Editing a minibinder against Burkholderia KfrA

The target is the KfrA protein from Burkholderia, possibly a single domain of it: MLERNALETLRSTSNGDYDARLLIDRRTGTYYSALIQQGAVWRVVKAQDEARTGSIYRSFVRQTEQLSAAEMRRTQLEAQKAQTEQRLALVEERENRLRADLNTAREQAARAENRNLETRAQMMELRAQRDAAQTKLMQARTQVGQLQRQVYGGLPSEHHTHGRKRRAYHQS

The starting minibinder: SKKEEEILKKIRKISRKYNKGEYKTKKEREEAIKELKKLKGELEEEGDPDDEIGDLLELAIILISS

Here is the predicted structure of the unmutated complex.
């Protein structure tokens, strides 16, 4: 049967989720040093000797400090990882957008180049047609000149009355 | 041993619930004490029980009884 008297806390230290306690059960003169994590008792040492349990208590206090620091470091690293992953996702999203924009710009440049090539081909064809027409014009001018020499250098006599008749007929 | 590990896990769960105030009624605390005493008996049936586990049970019973 347990006594109604509670254990008396002589010393207590808390570091994060970890506690160290030095307790006495005055009914029996028994001292307890306890290491506690999130309320669960993880370690205990009991003795009738306050000096010994006091030494153990100080050891548990140091353990609470070490364990709390390690947990804080772990939490900090987890936060840093999450932040880094978020930044990576944003950079990857920007990279994907830039690659899409670059592909679009390359397609537009290729289409513009093809239009330029087509325009140059059309201009070359038009120049060839102009040159051919100019050649035909020069040939026609040469023929007109030859015909004009036959008419003006010929013999405009009465025997060429046919031309006069054509002129009278057409004054017509 | 495996049995001692199971007992230890239950002690820690019960002490955590107590220290977090999850035992709302005297009946709930008495039921927790009964379970701790049952675990103490189970531990004593082991051939060479770990003294620290026994001390943990002792401490938990005293804490919840106060």
């Amino acid at each position: 049967m347990l006594e109604r008297n509670a254990l008396e806390t002589l010393r207590s230290t808390s570091n994060g989720d970890y506690d160290a306690r030095l307790l006495i059960d005055r009914r029996t003169g028994t001292y307890y040093s306890a290491l506690i994590q999130q309320g669960a008792v993880w370690r205990v040492v009991k003795a009738q000797d306050e000096a010994r349990t006091g030494s153990i208590y100080r050891s548990f206090v140091r353990q609470t400090e070490q364990l709390s620091a390690a947990e804080m470091r772990r939490t900090q690293l987890e936060a840093q990882k999450a932040q880094t992953e978020q930044r990576l996702a944003l950079v990857e999203e920007r990279e994907n957008r830039l690659r899409a924009d670059l592909n679009t710009a390359r397609e537009q440049a290729a289409r513009a180049e093809n239009r330029n090539l087509e325009t140059r081909a059309q201009m070359m064809e038009l120049r060839a047609q102009r040159d051919a027409a100019q050649t035909k014009l020069m040939q026609a001018r040469t023929q007109v000149g030859q015909l004009q020499r036959q008419v003006y250098g010929g013999l405009p006599s009465e025997h060429h009355t046919h031309g006069r008749k054509r002129r009278a007929y057409h004054q017509s | 041993s495996k049995k001692e590990e199971e007992i230890l896990k239950k002690i820690r769960k019960i002490s955590r619930k107590y220290n977090k105030g999850e035992y709302k009624t005297k009946k709930e605390r008495e039921e927790a004490i009964k379970e701790l005493k049952k675990l103490k008996g189970e531990l004593e049936e082991e051939g060479d029980p770990d003294d620290e586990i026994g001390d943990l049970l002792e401490l938990a019973i005293i804490l919840i009884s106060s």

All structures and outcomes described here were predicted by computation, not measured.

The first variant made the edit S66→N at the binder's C-terminus, where serine had no steady contact with the target. Predicted binding was essentially unchanged, and the starting design remained the running best. The asparagine lay against target N5 and hydrogen-bonded to it, but a bond between exposed polar groups may gain little over bonding to water.

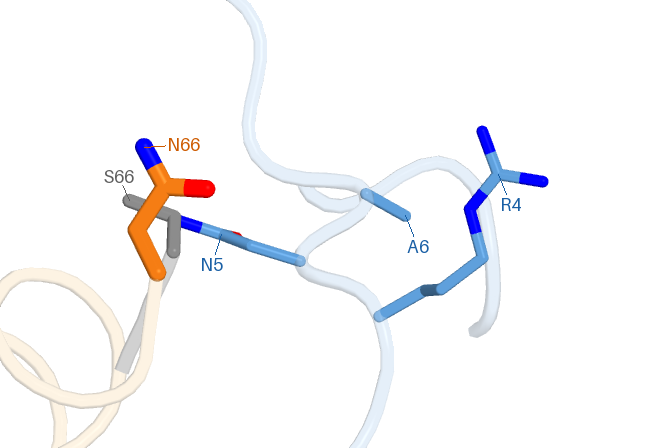
S66→N near target R4, N5 and A6, with the old side chain gray, the new one orange and target residues blue. In every panel, a dashed line is a polar contact in that particular model; the text goes by what most predictions agree on, which may be fewer bonds.

I62→K, in the binder's third helix, replaced an isoleucine that rested on target L7. This variant outperformed the starting design in silico and became the running best. The lysine formed a salt bridge with target D25 and both packed against and hydrogen-bonded to target Y32. Its long carbon chain and charged tip probably suit a site with an aromatic ring beside an acid.

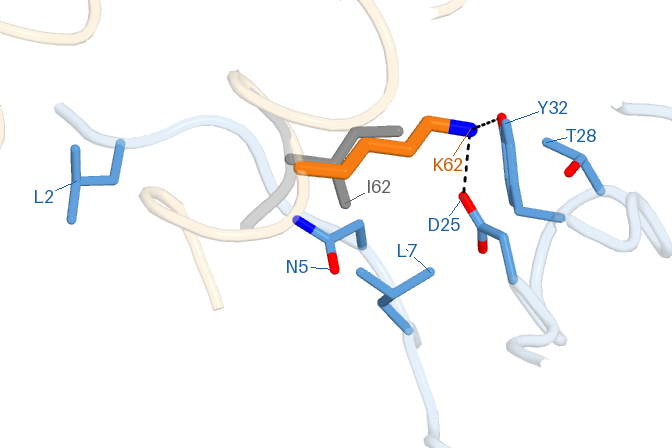
I62→K among target L7, D25 and Y32.

Next, L63→M was combined with S66→N. The third-helix leucine had packed against target L7, while the serine only grazed target N5. The pair was predicted to strengthen binding, and both edits joined K62 in the running best. M63 kept the L7 contact, and N66 now touched L7 and hydrogen-bonded to its backbone, although binder R12 lost a hydrogen bond to the backbone of target W42. A closer fit around L7 may explain the gain, but neither edit was tested alone on this background.

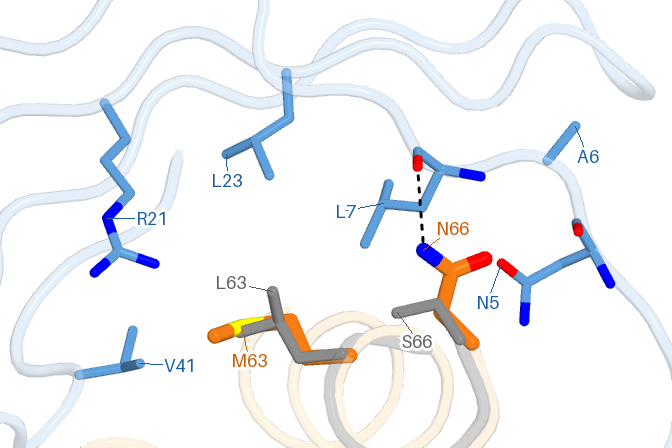
L63→M and S66→N near target N5, A6 and L7.

R12→A came with the reversal K62→I. R12, in the first helix, had lain against target A40 and W42, and K62 had engaged target D25, Y32 and, through its backbone, N5. The calculation strongly disfavored this variant. A12 hardly reached A40, while I62 touched L7 and Y32 without any of the lysine's polar bonds. Binder L59 also shifted from target V44 to L23. Given the earlier gain from lysine, its removal probably contributed, though the cost could not be divided between the edits.

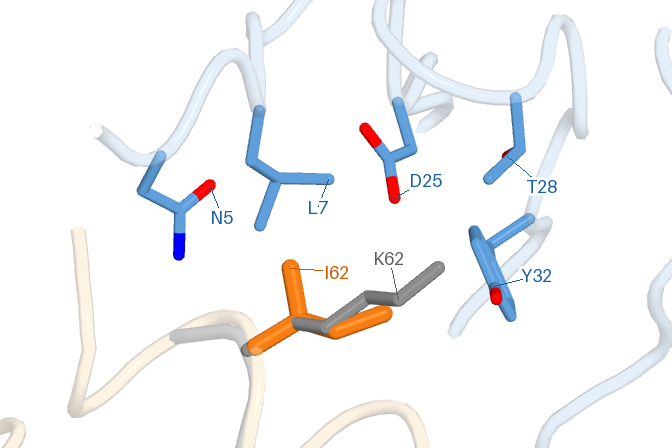
K62→I beside target L7, D25 and Y32.

R16→H and L59→Q altered the first and third helices together. R16 had covered target Q38, G39 and A40, and L59 had sat against target L7, Y32 and V44. Predicted binding was greatly reduced. The binder adopted a different pose, with H16 hydrogen-bonding to target E118 and Q59 to target R120. Glutamine may be too polar for the hydrophobic patch that leucine occupied, but the histidine could share responsibility.

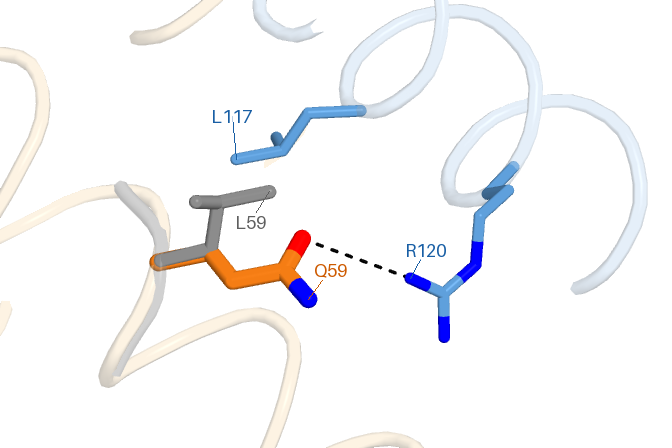
L59→Q with target L117 and R120, the running best overlaid on the variant's pose.

R12→A was then made alone, removing the side chain that lay across target A40 and W42. This edit was predicted to weaken binding greatly. The binder again moved, leaving A12 against target L88. Arginine has a long aliphatic stem that can cover a tryptophan ring, and that packing, which alanine cannot supply, seems to help hold the first helix in place.

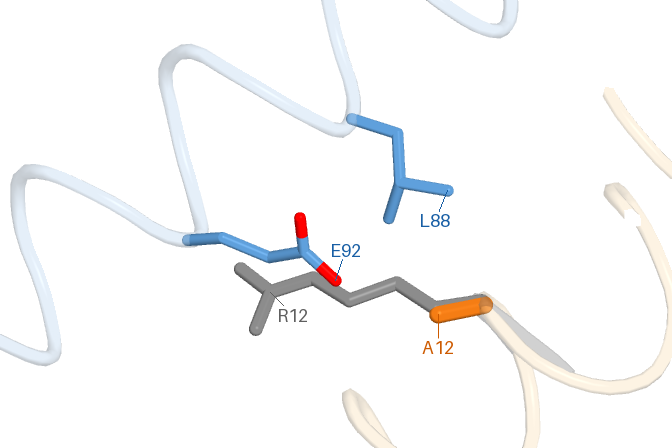
R12→A near target L88 and E92, the running best overlaid on the variant's pose.

R16→L exchanged the arginine spanning target Q38, G39 and A40 for a shorter, nonpolar residue. The variant underperformed in silico. L16 touched only Q38. Binder R12 lost its packing on target A40 and binder S15 its packing on target V41, although R12 regained its hydrogen bond to W42. Arginine's reach across this loop probably helps seat its neighbors.

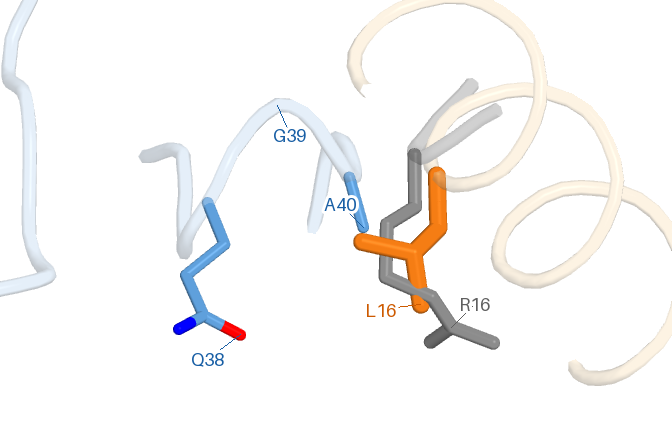
R16→L beside target Q38, G39 and A40.

Another variant paired N19→Y with K62→A. N19, in the first helix, had touched target G39 and hydrogen-bonded to its backbone, while K62 had bonded to target N5, D25 and Y32. The combination was computed to be highly unfavorable. Y19 still touched G39 but without the hydrogen bond, and A62 kept only the backbone bond to N5. Binder S15 also let go of target V41. Losing polar anchors on both helices is a plausible cause.

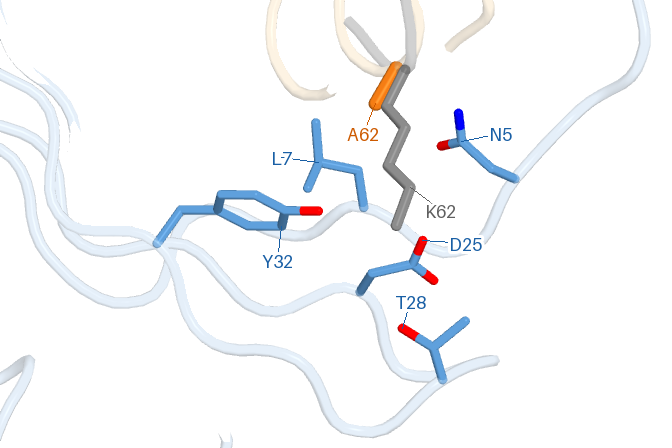
K62→A near target N5, D25 and Y32.

N19→L was tried with E58→D. The asparagine had bonded to the backbone of target G39, and the third-helix glutamate had made a hydrogen bond with target Y32 and a salt bridge with target K46. Predicted binding fell sharply. No reliable placement of the binder emerged, so any explanation is tentative: leucine's side chain cannot hydrogen-bond, and aspartate, one carbon shorter than glutamate, may not reach both partners.

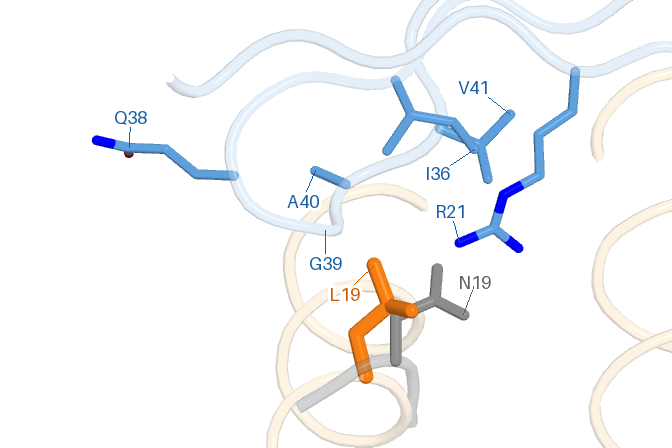
N19→L near target Q38, G39 and A40, the variant overlaid on the running best's pose.

L56→K and L59→Y changed two third-helix leucines. L56 had rested on target V41, R43 and V44, and L59 on target L7, Y32 and V44. The calculation disfavored the pair. K56 hydrogen-bonded to the backbone of target W42 but left V41. Y59 added target L23, A34 and V41 to the leucine's partners, while binder M63 lost target L7. Wider contact was evidently not enough: the ring may have displaced M63, or the lysine may have been uncomfortable beside positively charged R43.

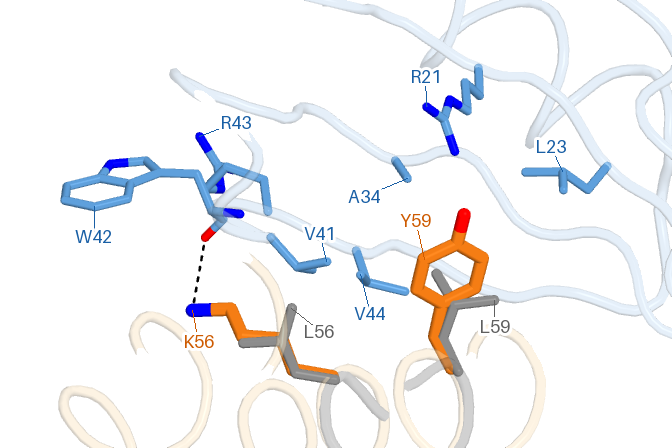
L59→Y and L56→K among target L23, A34, V41, R43 and V44.

S65→A altered a serine at the end of the third helix that only brushed target L2, E3 and N5. Predicted binding stayed about the same, and the edit was not carried forward. The alanine made marginal contact with N5, suggesting that the hydroxyl had contributed little.

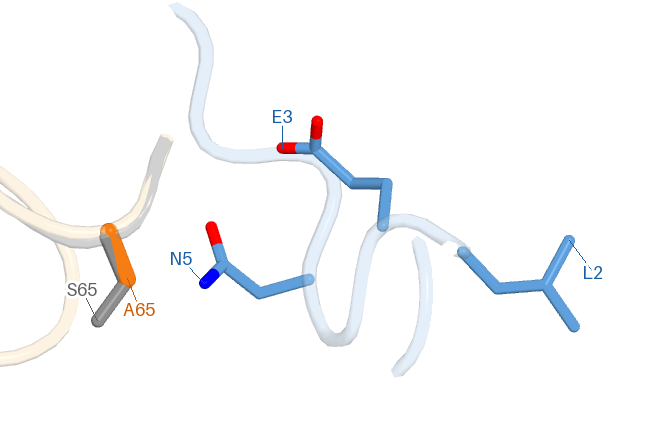
S65→A near target L2, E3 and N5.

E52→F and K62→Y put aromatic rings at two charged positions in the third helix. E52 had formed a salt bridge with target R43 and a hydrogen bond to the backbone of target V44, while K62 had paired with target D25 and Y32. The variant underperformed by a wide margin in silico. Its pose was too uncertain to read contacts from, but neither ring can form a salt bridge, a likely part of the cost.

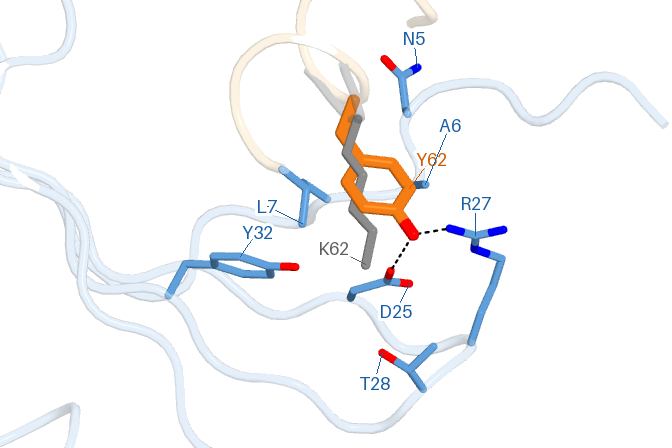
K62→Y near target D25 and Y32.

R16→H returned, this time with E58→R. R16 had lain along target Q38 to A40, and E58 had bonded to target Y32 and K46. Together the edits were predicted to weaken binding considerably. H16 touched A40 and hydrogen-bonded to the backbone of Q38. R58 brought a positive charge close to K46, and binder K62 lost its hydrogen bond to Y32. Turning attraction into repulsion is the likeliest explanation, though histidine's effect was not isolated.

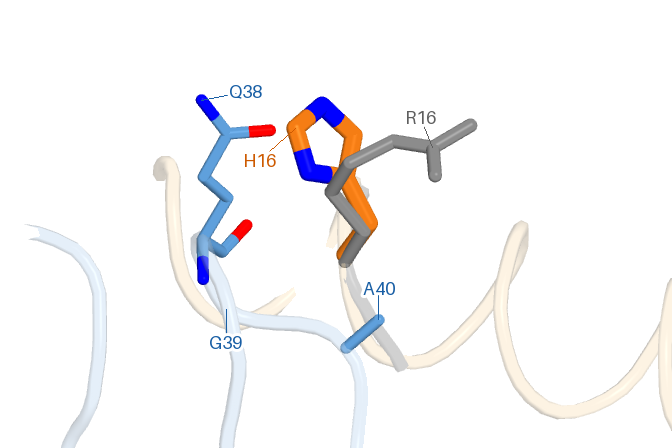
R16→H beside target Q38, G39 and A40.

R12→L and N19→H both fell in the first helix, where R12 had covered target A40 and W42 and N19 had bonded to target G39. This pair was computed to be very unfavorable. The binder could not be placed with confidence. Leucine may lack arginine's reach and histidine asparagine's bonding geometry, but there were no contacts to confirm either idea.

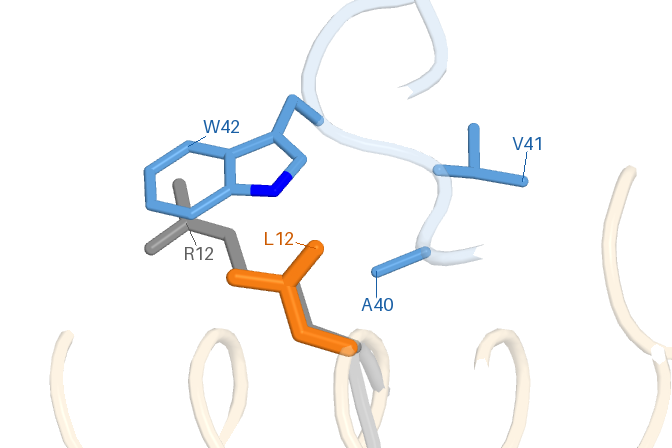
R12→L near target A40, V41 and W42, the variant overlaid on the running best's pose.

P49→G changed a proline in the loop before the third helix, which made no consistent contact with the target. The calculation was essentially indifferent, and the running best kept its proline. Glycine also stayed clear of the target, which probably explains the lack of effect.

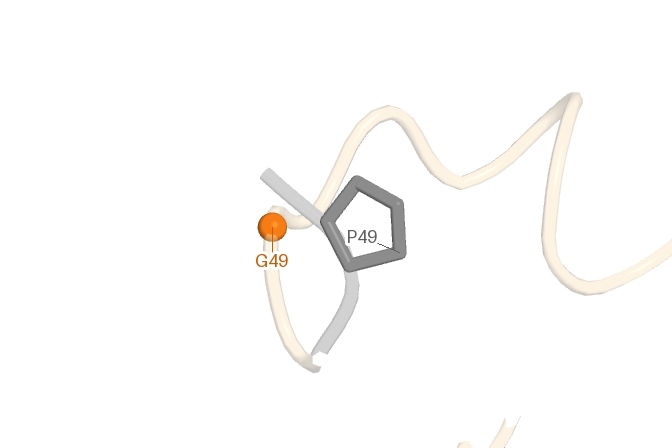
P49→G, with no target residue close enough to be drawn.

E58→S was combined with L59→Y. The glutamate had engaged target Y32 and K46, and the leucine target L7, Y32 and V44. Predicted binding was much reduced. No dependable pose was found. Serine cannot make the salt bridge to K46, and tyrosine may crowd the neighboring patch, but their separate effects remain unknown.

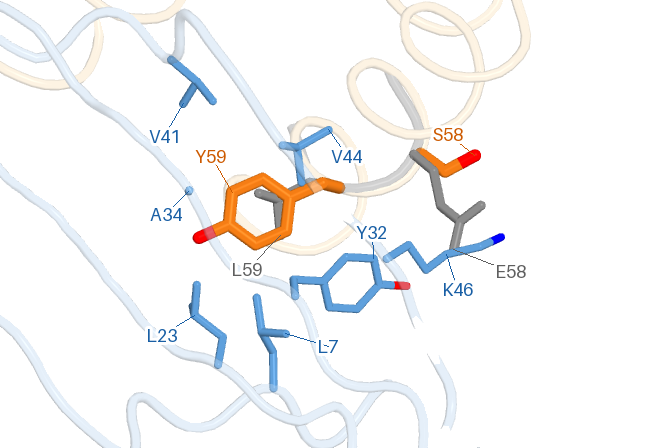
L59→Y and E58→S near target L7, Y32, V44 and K46, the variant overlaid on the running best's pose.

The best design overall carried I62→K, L63→M and S66→N. It far outperformed the start in silico and had a confidently predicted interface.

Its sequence: SKKEEEILKKIRKISRKYNKGEYKTKKEREEAIKELKKLKGELEEEGDPDDEIGDLLELAIKMISN

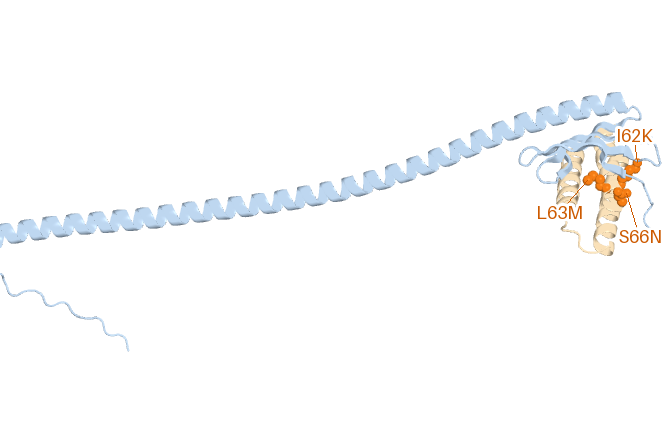
The whole final complex, with the target pale blue, the binder pale orange and the side chains that differ from the start as orange spheres.

The predictions favor a binder that covers this target's strands with two helices. In the first, they favor long arginines at 12, over target A40 and W42, and at 16, along target Q38 to A40. Small polar S15 and N19 meet the backbone of target V41 and G39. In the third helix, they favor medium-sized hydrophobic side chains, L56, L59 and M63, over target V41, V44, Y32 and L7. Complementary charges surround these: binder E52 faces target R43, D55 and E58 face target K46, and K62 faces target D25. N66 finishes the interface at the backbone of target L7, while positions 49 and 65 appear tolerant.

The clearest evidence, from single edits, supports lysine at 62 and warns against shortening R12 or R16. Paired edits suggest, less firmly, avoiding a positive charge or a shorter side chain at 58, polar or bulky replacements for the central leucines, and substitutions that remove the bonds made by N19 or E52.